The target is 2-amino-4-hydroxy-6-hydroxymethyldihydropteridine diphosphokinase from Desulfovibrionaceae, an enzyme of folate biosynthesis. The site on it is a stretch of helix together with the loops nearby.

Target sequence: MCLGSNLGDPVRNLARALERLGRVSGVRPGGASRVYRTQPQDKPDQPWFANQVARVLCDRTVSPEALLDALLGIELELGRDRGTGPDAPERFGPRIIDLDLLLFGGLVLRTARLELPHPRMERRAFVLVPLAELAPGLRLPAGHTVEEALSRLVFQVVPGPQGEEIRQ

Starting design, an 87-residue minibinder: MKAYRFSFRDSRGRRYRGYVEVDDDTYRIVIVLIVNLDEGELPQAADHDELELSAEEYAEYADAARRGSLSREALRRLGLRALEKLR

Backbone model:
């Protein structure tokens, strides 16, 4: 799975999301990459993202849809309200964390709610760089390993003031 | 899919956040997901079968979604319905 945040304290938000994920019934932590920094492609004046890839270990009873629901629930829990009090309109502000499923074992799935493997992961250095830390030899839908897919992208990993930066 | 994110309270004042997905083509409610903010419970989800809405209720929500958007009150009712059915 891929985690991203560019609001508040992004690195802390990733850590909070991982901690809550470890509380999900039938779901256990299986390792996480380092945190990387990336610039938003479409809006370069926005704060930089903190991106991370994590592996989770699921019991046989955990479906990919149940895991998706858990991820959406964590995003909602960590979200921000724009109003308070009994008479204030309860508005849900911008998400402080994005949680995306990339893969679910070897499962190939396409439903209204979910497409696995994630259809755009092979084009995204901010996904493949951290994923290569966890599973460099993993085969992706196009038949390439993560390392092979990464070698086909144009990107740089450079040191920065807040850690390693991925520039694509 | 069109997604709605909202907050609501139950009759006892407990705070929830809700998420509703609506099909772009049919305007049917696909799923309602709720999170209890006060008790730290895991998220709960009810699909259209689990919601057990009447045909009249489904038509009302579908018409509202087709005309532009589900209102805050409609979303609150869907959240409360999911809470009732998932107990």
């Amino acid at each position: 799975m891929c985690l991203g945040s560019n609001l508040g304290d992004p690195v802390r938000n990733l850590a909070r999301a991982l901690e809550r994920l470890g509380r999900v019934s039938g779901v256990r932590p299986g390792g996480a990459s380092r945190v990387y920094r990336t610039q938003p492609q479409d809006k370069p004046d926005q704060p930089w993202f903190a991106n991370q890839v994590a592996r989770v270990l699921c019991d046989r009873t955990v479906s990919p849809e149940a895991l998706l629901d858990a991820l959406l629930g964590i995003e909602l829990e960590l979200g921000r309200d724009r109003g308070t009090g009994p008479d204030a309109p309860e508005r849900f502000g911008p998400r402080i964390i994005d949680l995306d499923l990339l893969l679910f074992g070897g499962l190939v799935l396409r439903t209204a709610r979910l497409e696995l493997p994630h259809p755009r992961m092979e084009r995204r250095a901010f996904v493949l760089v951290p994923l290569a830390e966890l599973a460099p030899g993993l085969r992706l839908p196009a038949g390439h390993t993560v390392e092979e897919a990464l070698s086909r992208l144009v990107f740089q990993v450079v040191p920065g003031p807040q850690g390693e930066e991925i520039r694509q | 899919m069109k997604a709605y994110r909202f907050s609501f309270r139950d009759s006892r004042g407990r705070r929830y956040r809700g998420y509703v997905e609506v099909d772009d083509d049919t305007y049917r409610i696909v799923i309602v997901l709720i999170v209890n903010l006060d008790e730290g419970e895991l998220p709960q989800a009810a699909d259209h079968d689990e919601l057990e809405l009447s045909a009249e209720e489904y038509a009302e929500y579908a018409d509202a979604a087709r005309r532009g958007s589900l209102s805050r009150e409609a979303l609150r009712r869907l959240g409360l319905r999911a809470l009732e059915k998932l107990r």

The target helix offers two leucines, L72 and L76, with the small G73 beside them and the acidic D69 toward one end. The binder lays a sheet across it. Binder Y19, L33 and V35 rest on the helix, R17 hydrogen-bonds to the backbone at its far end, and E21 forms a salt bridge with R113 in a target loop. All structures and outcomes here are computed, not measured.

Each step alters the running best, initially the starting design, and every change names a binder residue.

## Step 1: R17K, Y19A, V35R

Binder R17 hydrogen-bonds to the backbone of target L76, E77 and G79 and leans on L76 and F92. Y19 covers target L72 and L76, while V35 sits against target G73 and L76.

Predicted affinity for this variant goes down. It has no reliable pose and is set aside. Lost hydrogen bonds, uncovered leucines or crowding near the glycine could each be responsible.

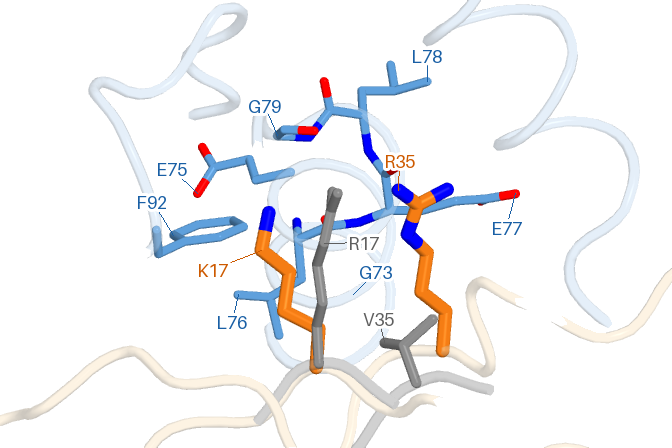
R17K and V35R near target G73, L76, E77 and G79, with old side chains in gray, new ones in orange and target residues in blue. In every panel, a dashed line is a polar contact in that particular model; the text goes by what most predictions agree on, which may be fewer bonds.

## Step 2: M1K, R17E

Binder M1 touches target A112, and R17 holds the backbone where the target helix ends.

With M1K and R17E in place, the binder is expected to bind worse, and it cannot be placed with confidence. Backbone carbonyls at a helix end suit a positive hydrogen-bond donor, so glutamate is a likely culprit, although M1K may contribute.

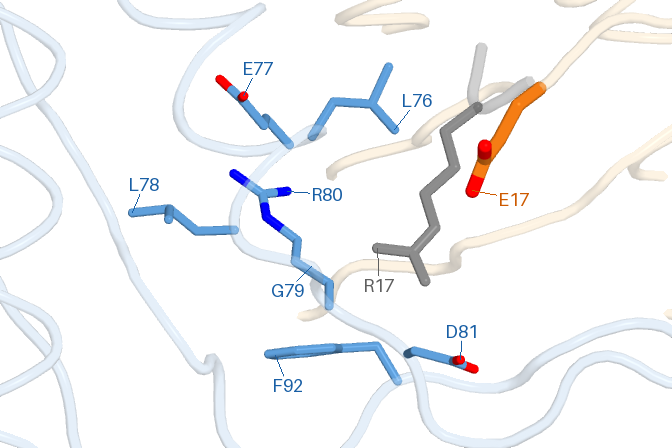
R17E beside the target stretch from L76 to D81, with F92.

## Step 3: G18Y, L33I, L37Y

Binder L33 rests on target D69. G18 only grazes target L76, as L37 does target E77.

Together these changes make predicted binding weaker, and no trustworthy pose emerges. A ring replacing glycine, or a differently branched side chain at 33, might disturb the sheet's fit, but the effects cannot be separated.

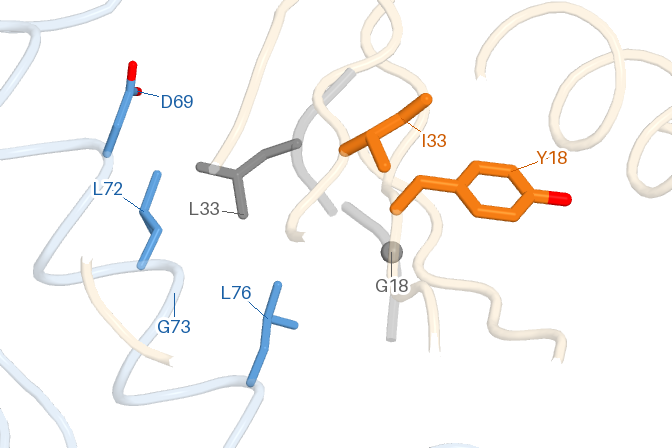
L33I and G18Y with target D69, L72, G73 and L76.

## Step 4: F8Y

F8, in the binder's first strand, has no steady contact with the target.

Engineered into the running best, F8Y loosens modelled binding and leaves the pose uncertain. Contacts do not explain this. Perhaps the added hydroxyl is poorly accommodated within the binder's own fold.

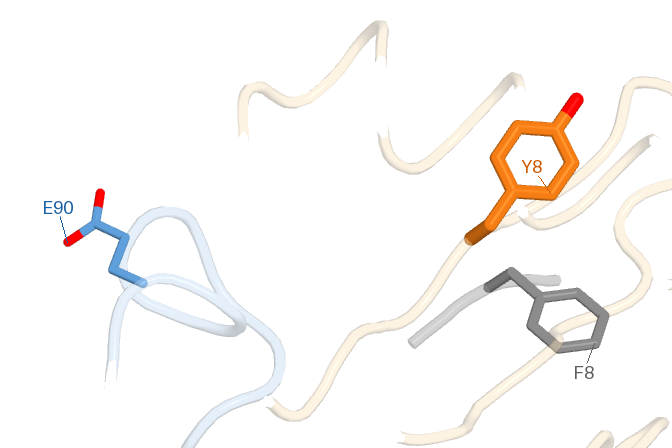
F8Y with target E90.

## Step 5: I31K, P43N

Binder I31, in the third strand, lies against target R113. P43, in the fourth, touches target G73.

Compared with the running best, this variant's predicted affinity is far higher, and both changes are carried forward. K31 forms a salt bridge with target D69 and still lies along R113, despite their like charges. N43 makes no lasting contact. Elsewhere, binder E21, V35 and R72 gain packing against target R113, E77 and E90, respectively. Lysine plausibly helps by supplying both a hydrocarbon stem and a charged tip, though removing a proline from a strand may also matter.

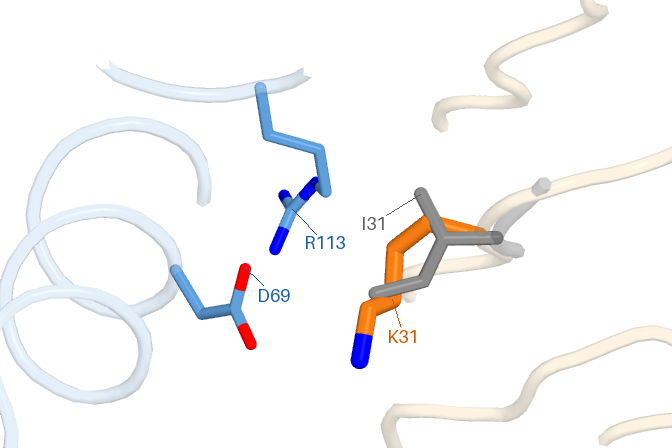
I31K with target D69 and R113.

## Step 6: Y19R

Y19, in the binder's second strand, covers target L72 and L76.

Predicted affinity for the Y19R variant goes up, making it the running best. R19 touches the same two leucines, but the pose shifts, and binder R17, V30 and R72 lose packing against target G79, R113 and E90, respectively. Arginine's long stem can apparently replace the ring on this hydrophobic patch, though the contacts do not show why it does better.

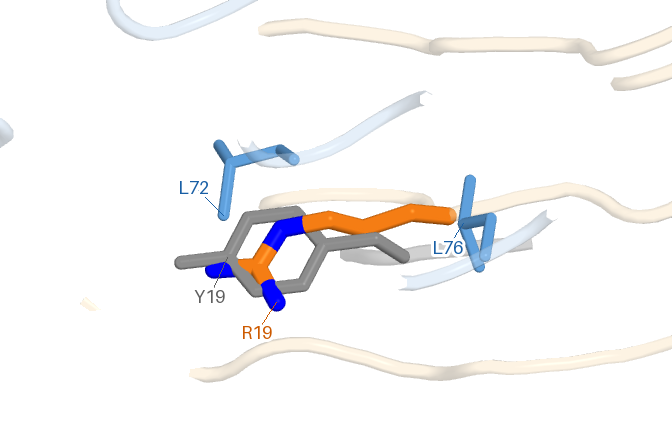
Y19R with target L72 and L76.

## Step 7: R5I

R5, in the binder's first strand, touches target L76 and sits near another positive residue, target R95.

With R5I in place, the binder is predicted to bind worse, so R5 stays. I5 touches target L76 and F92, and binder R17 gains packing against target D81. Removing a like-charge pairing and adding contacts would ordinarily seem helpful, so the loss is unexplained.

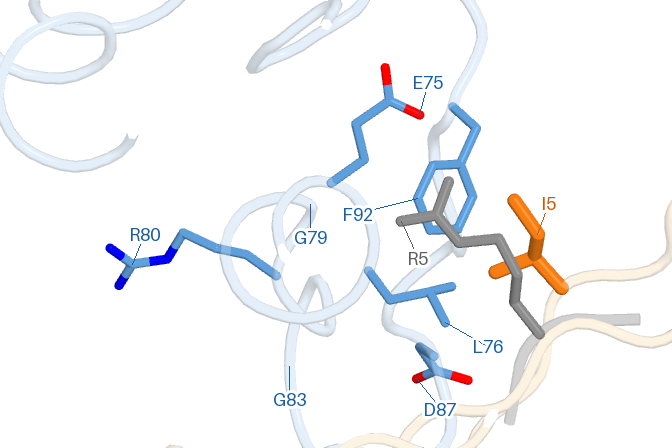
R5I with target residues including L76, G79 and F92.

## Step 8: E39T, D47S, Y61F

These positions lie in a binder loop, the fourth strand and the first helix, respectively. None steadily touches the target.

The three changes make computed binding stronger, and all are kept. The new residues make no steady contact either, but the pose shifts and binder V30 returns to target R113. The benefit is probably indirect, perhaps from shedding two negative charges or adjusting the fold, and cannot be assigned to one change.

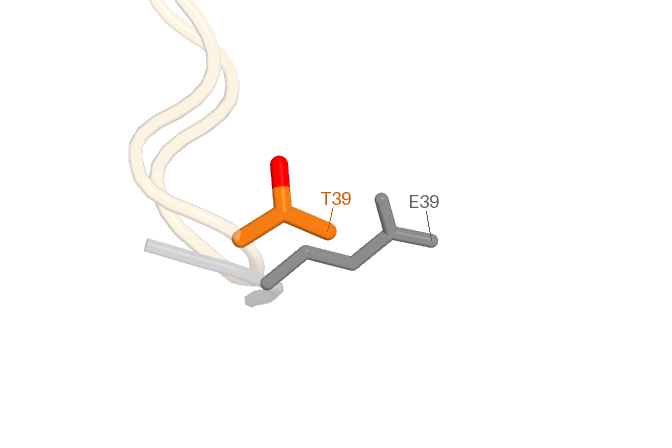
E39T, with no target residue near enough to draw.

## Step 9: K2R, R5I, H48L

Binder K2 and H48 have no regular target partners. R5 still touches target L76, close to R95.

Introduced into the running best, this combination loosens predicted binding. I5 keeps the leucine contact, but the pose moves and binder R17 loses its hydrogen bond to the backbone of target E77, which may account for some of the drop. Isoleucine at 5 has now fared worse both alone and in company.

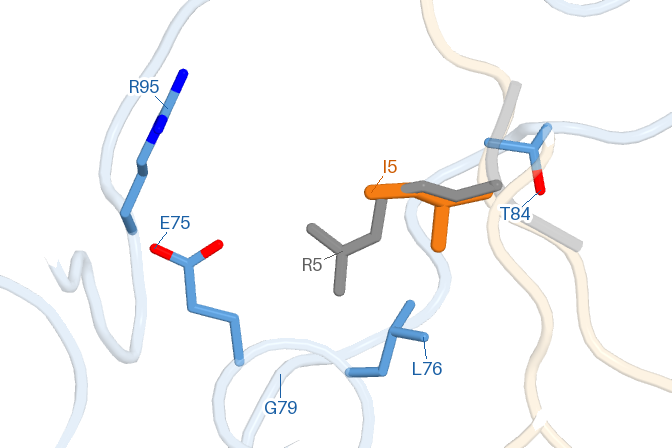
R5I with target E75, L76, G79, T84 and R95.

## Step 10: M1G, S7H

In the running best, binder M1 only brushes target A112 and R113, and S7 has no stable contact.

This variant's modelled affinity is lower. G1 skims target A112, and H7 skims target D81 and the loop from P89 to F92. In the shifted pose, binder R5 and R17 reach target F92, while R19 comes near target R113. That repulsion might outweigh the added contacts.

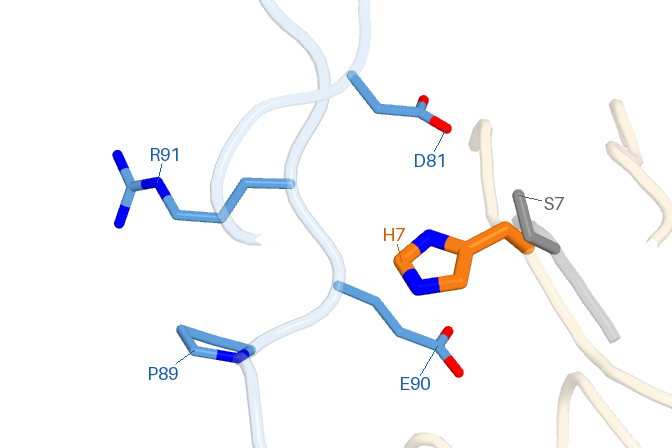
S7H with target D81, P89, E90 and R91.

## Step 11: R17K, E21K, V35I

Binder R17 now has a salt bridge to target D81 as well as its backbone hydrogen bonds. E21 pairs with target R113, and V35 fits against target G73, L76 and E77.

Predicted affinity for this variant falls sharply, with no dependable pose. E21K would turn an attraction into a repulsion, and lysine at 17 cannot spread hydrogen bonds as widely as arginine. Both are plausible causes, as is the extra bulk at 35.

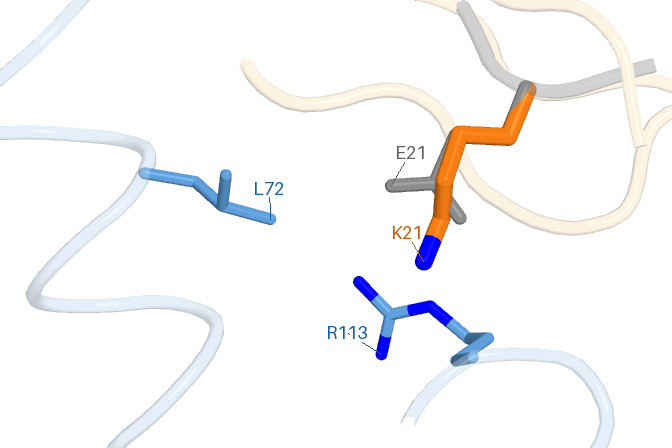
E21K with target L72 and R113.

## Step 12: F6Q, L42G

Binder F6, in the first strand, makes no steady target contact. L42, in a loop, leans on target D69.

With F6Q and L42G in place, the binder is expected to bind far worse, and its placement becomes uncertain. Glycine removes the side chain that met D69, and losing two hydrophobic residues may also undermine the binder's fold.

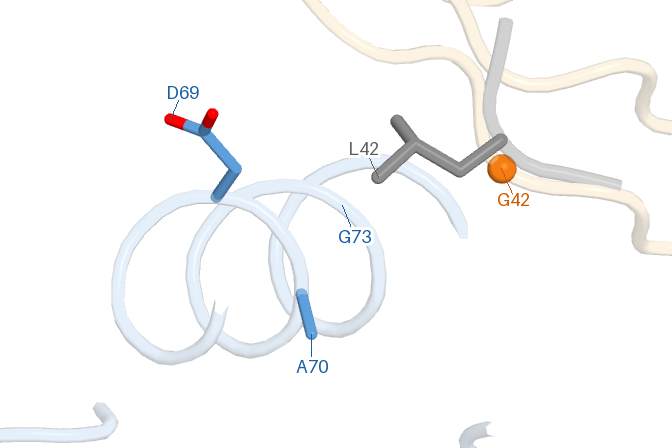
L42G with target D69, A70 and G73.

## Step 13: S7Y, R19Y

Binder S7 has no fixed partner, while R19 lies across target L72 and L76.

The pair makes predicted binding much weaker, leaving no reliable pose. Restoring tyrosine at 19 reverses the gain of step 6, yet earlier designs docked with Y19. The bulky ring at 7 may therefore add to the damage.

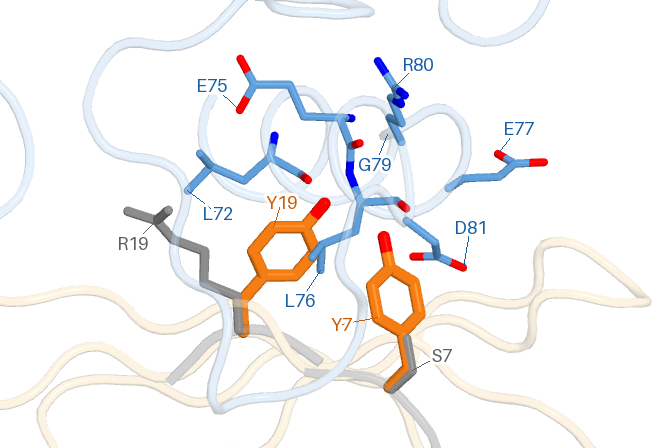
R19Y and S7Y with target residues including L72, L76 and D81.

## Step 14: R19M, R72A

Binder R19 covers the two target leucines. Binder R72, in the second helix, just reaches target P86 and D87.

Built into the running best, these changes loosen computed binding. M19 still touches target L72 and L76, A72 meets target P89, and binder M1 gains packing on target A112. Alongside step 6, this suggests that arginine at 19 offers something beyond hydrophobic cover, although R72A could also cause the loss.

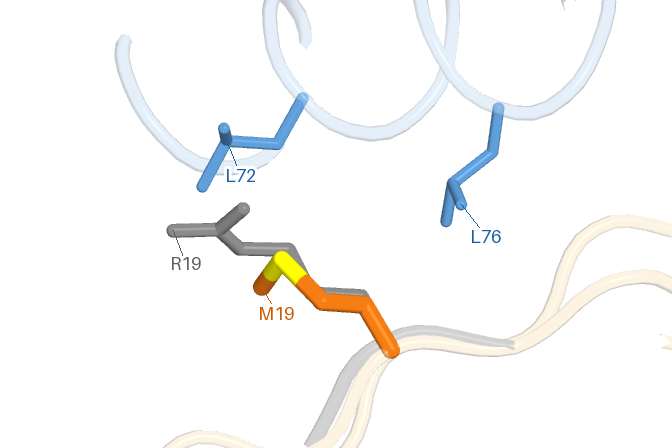
R19M with target L72 and L76.

## Step 15: G18F

Binder G18 lies between R17 and R19 and only lightly touches target L76.

The G18F variant's predicted affinity is lower than that of the running best. The pose shifts, and F18 still merely grazes L76. Since neighbouring strand residues point in opposite directions, the ring may crowd the binder's interior, which would also fit G18Y in step 3.

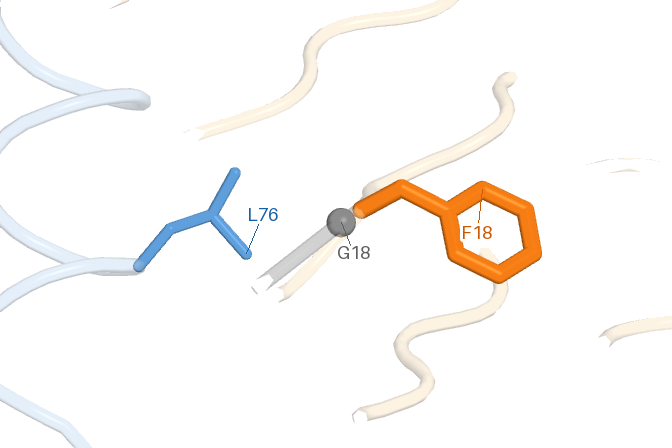
G18F with target L76.

## Step 16: A3P, Q44A

Binder A3 and Q44, in the first and fourth strands, have no persistent target contacts.

Predicted affinity for this variant goes up, and both changes are kept. The pose shifts, but neither new residue steadily touches the target, so the contacts leave the gain unexplained.

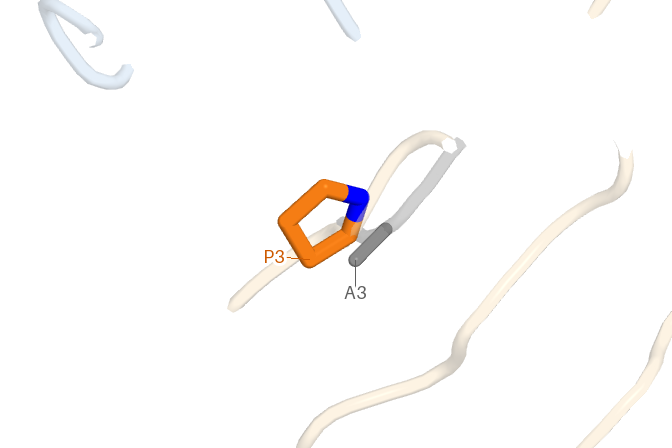
A3P, with no target residue within drawing range.

## What the target wants

The best design overall comes from step 16 and carries A3P, Y19R, I31K, E39T, P43N, Q44A, D47S and Y61F. Its interface is confidently modelled, and its predicted binding is far better than at the start.

Final sequence: MKPYRFSFRDSRGRRYRGRVEVDDDTYRIVKVLIVNLDTGELNAAASHDELELSAEEYAEFADAARRGSLSREALRRLGLRALEKLR

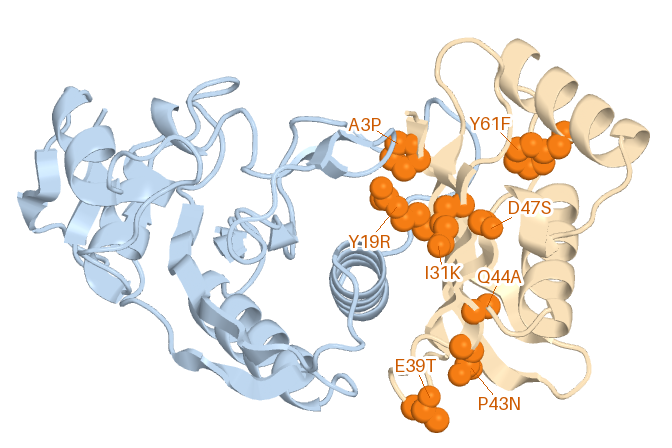
The final complex, with the target in pale blue, the binder in pale orange and side chains that differ from the start as orange spheres.

The predictions favor a sheet that covers the middle of the target helix and makes polar contacts at both ends. In the middle, binder R5, R17, R19 and V35 gather around target L76, while binder R19 and L33 cover target L72. Single changes support arginine over isoleucine at 5 and over tyrosine at 19.

At one end, binder R17 donates hydrogen bonds to the backbone of target L76, E77 and G79. At the other, the positive K31 pairs with target D69, which binder L33, L42 and A45 also touch, and the negative E21 pairs with target R113, backed by binder V30. The favored pattern is thus arginine at 17, an acid at 21, lysine at 31 and aliphatic side chains at 33, 35 and 42, though these positions are only ever changed in combination.

The predictions argue against aromatic rings at binder position 18 and tyrosine at 8. More tentatively, they disfavor charge reversal at 17 or 21, bulky rings at 7, and stripping the hydrophobic side chains from 6 and 42. Positions with no steady target contact can move predicted binding either way, so they deserve care too.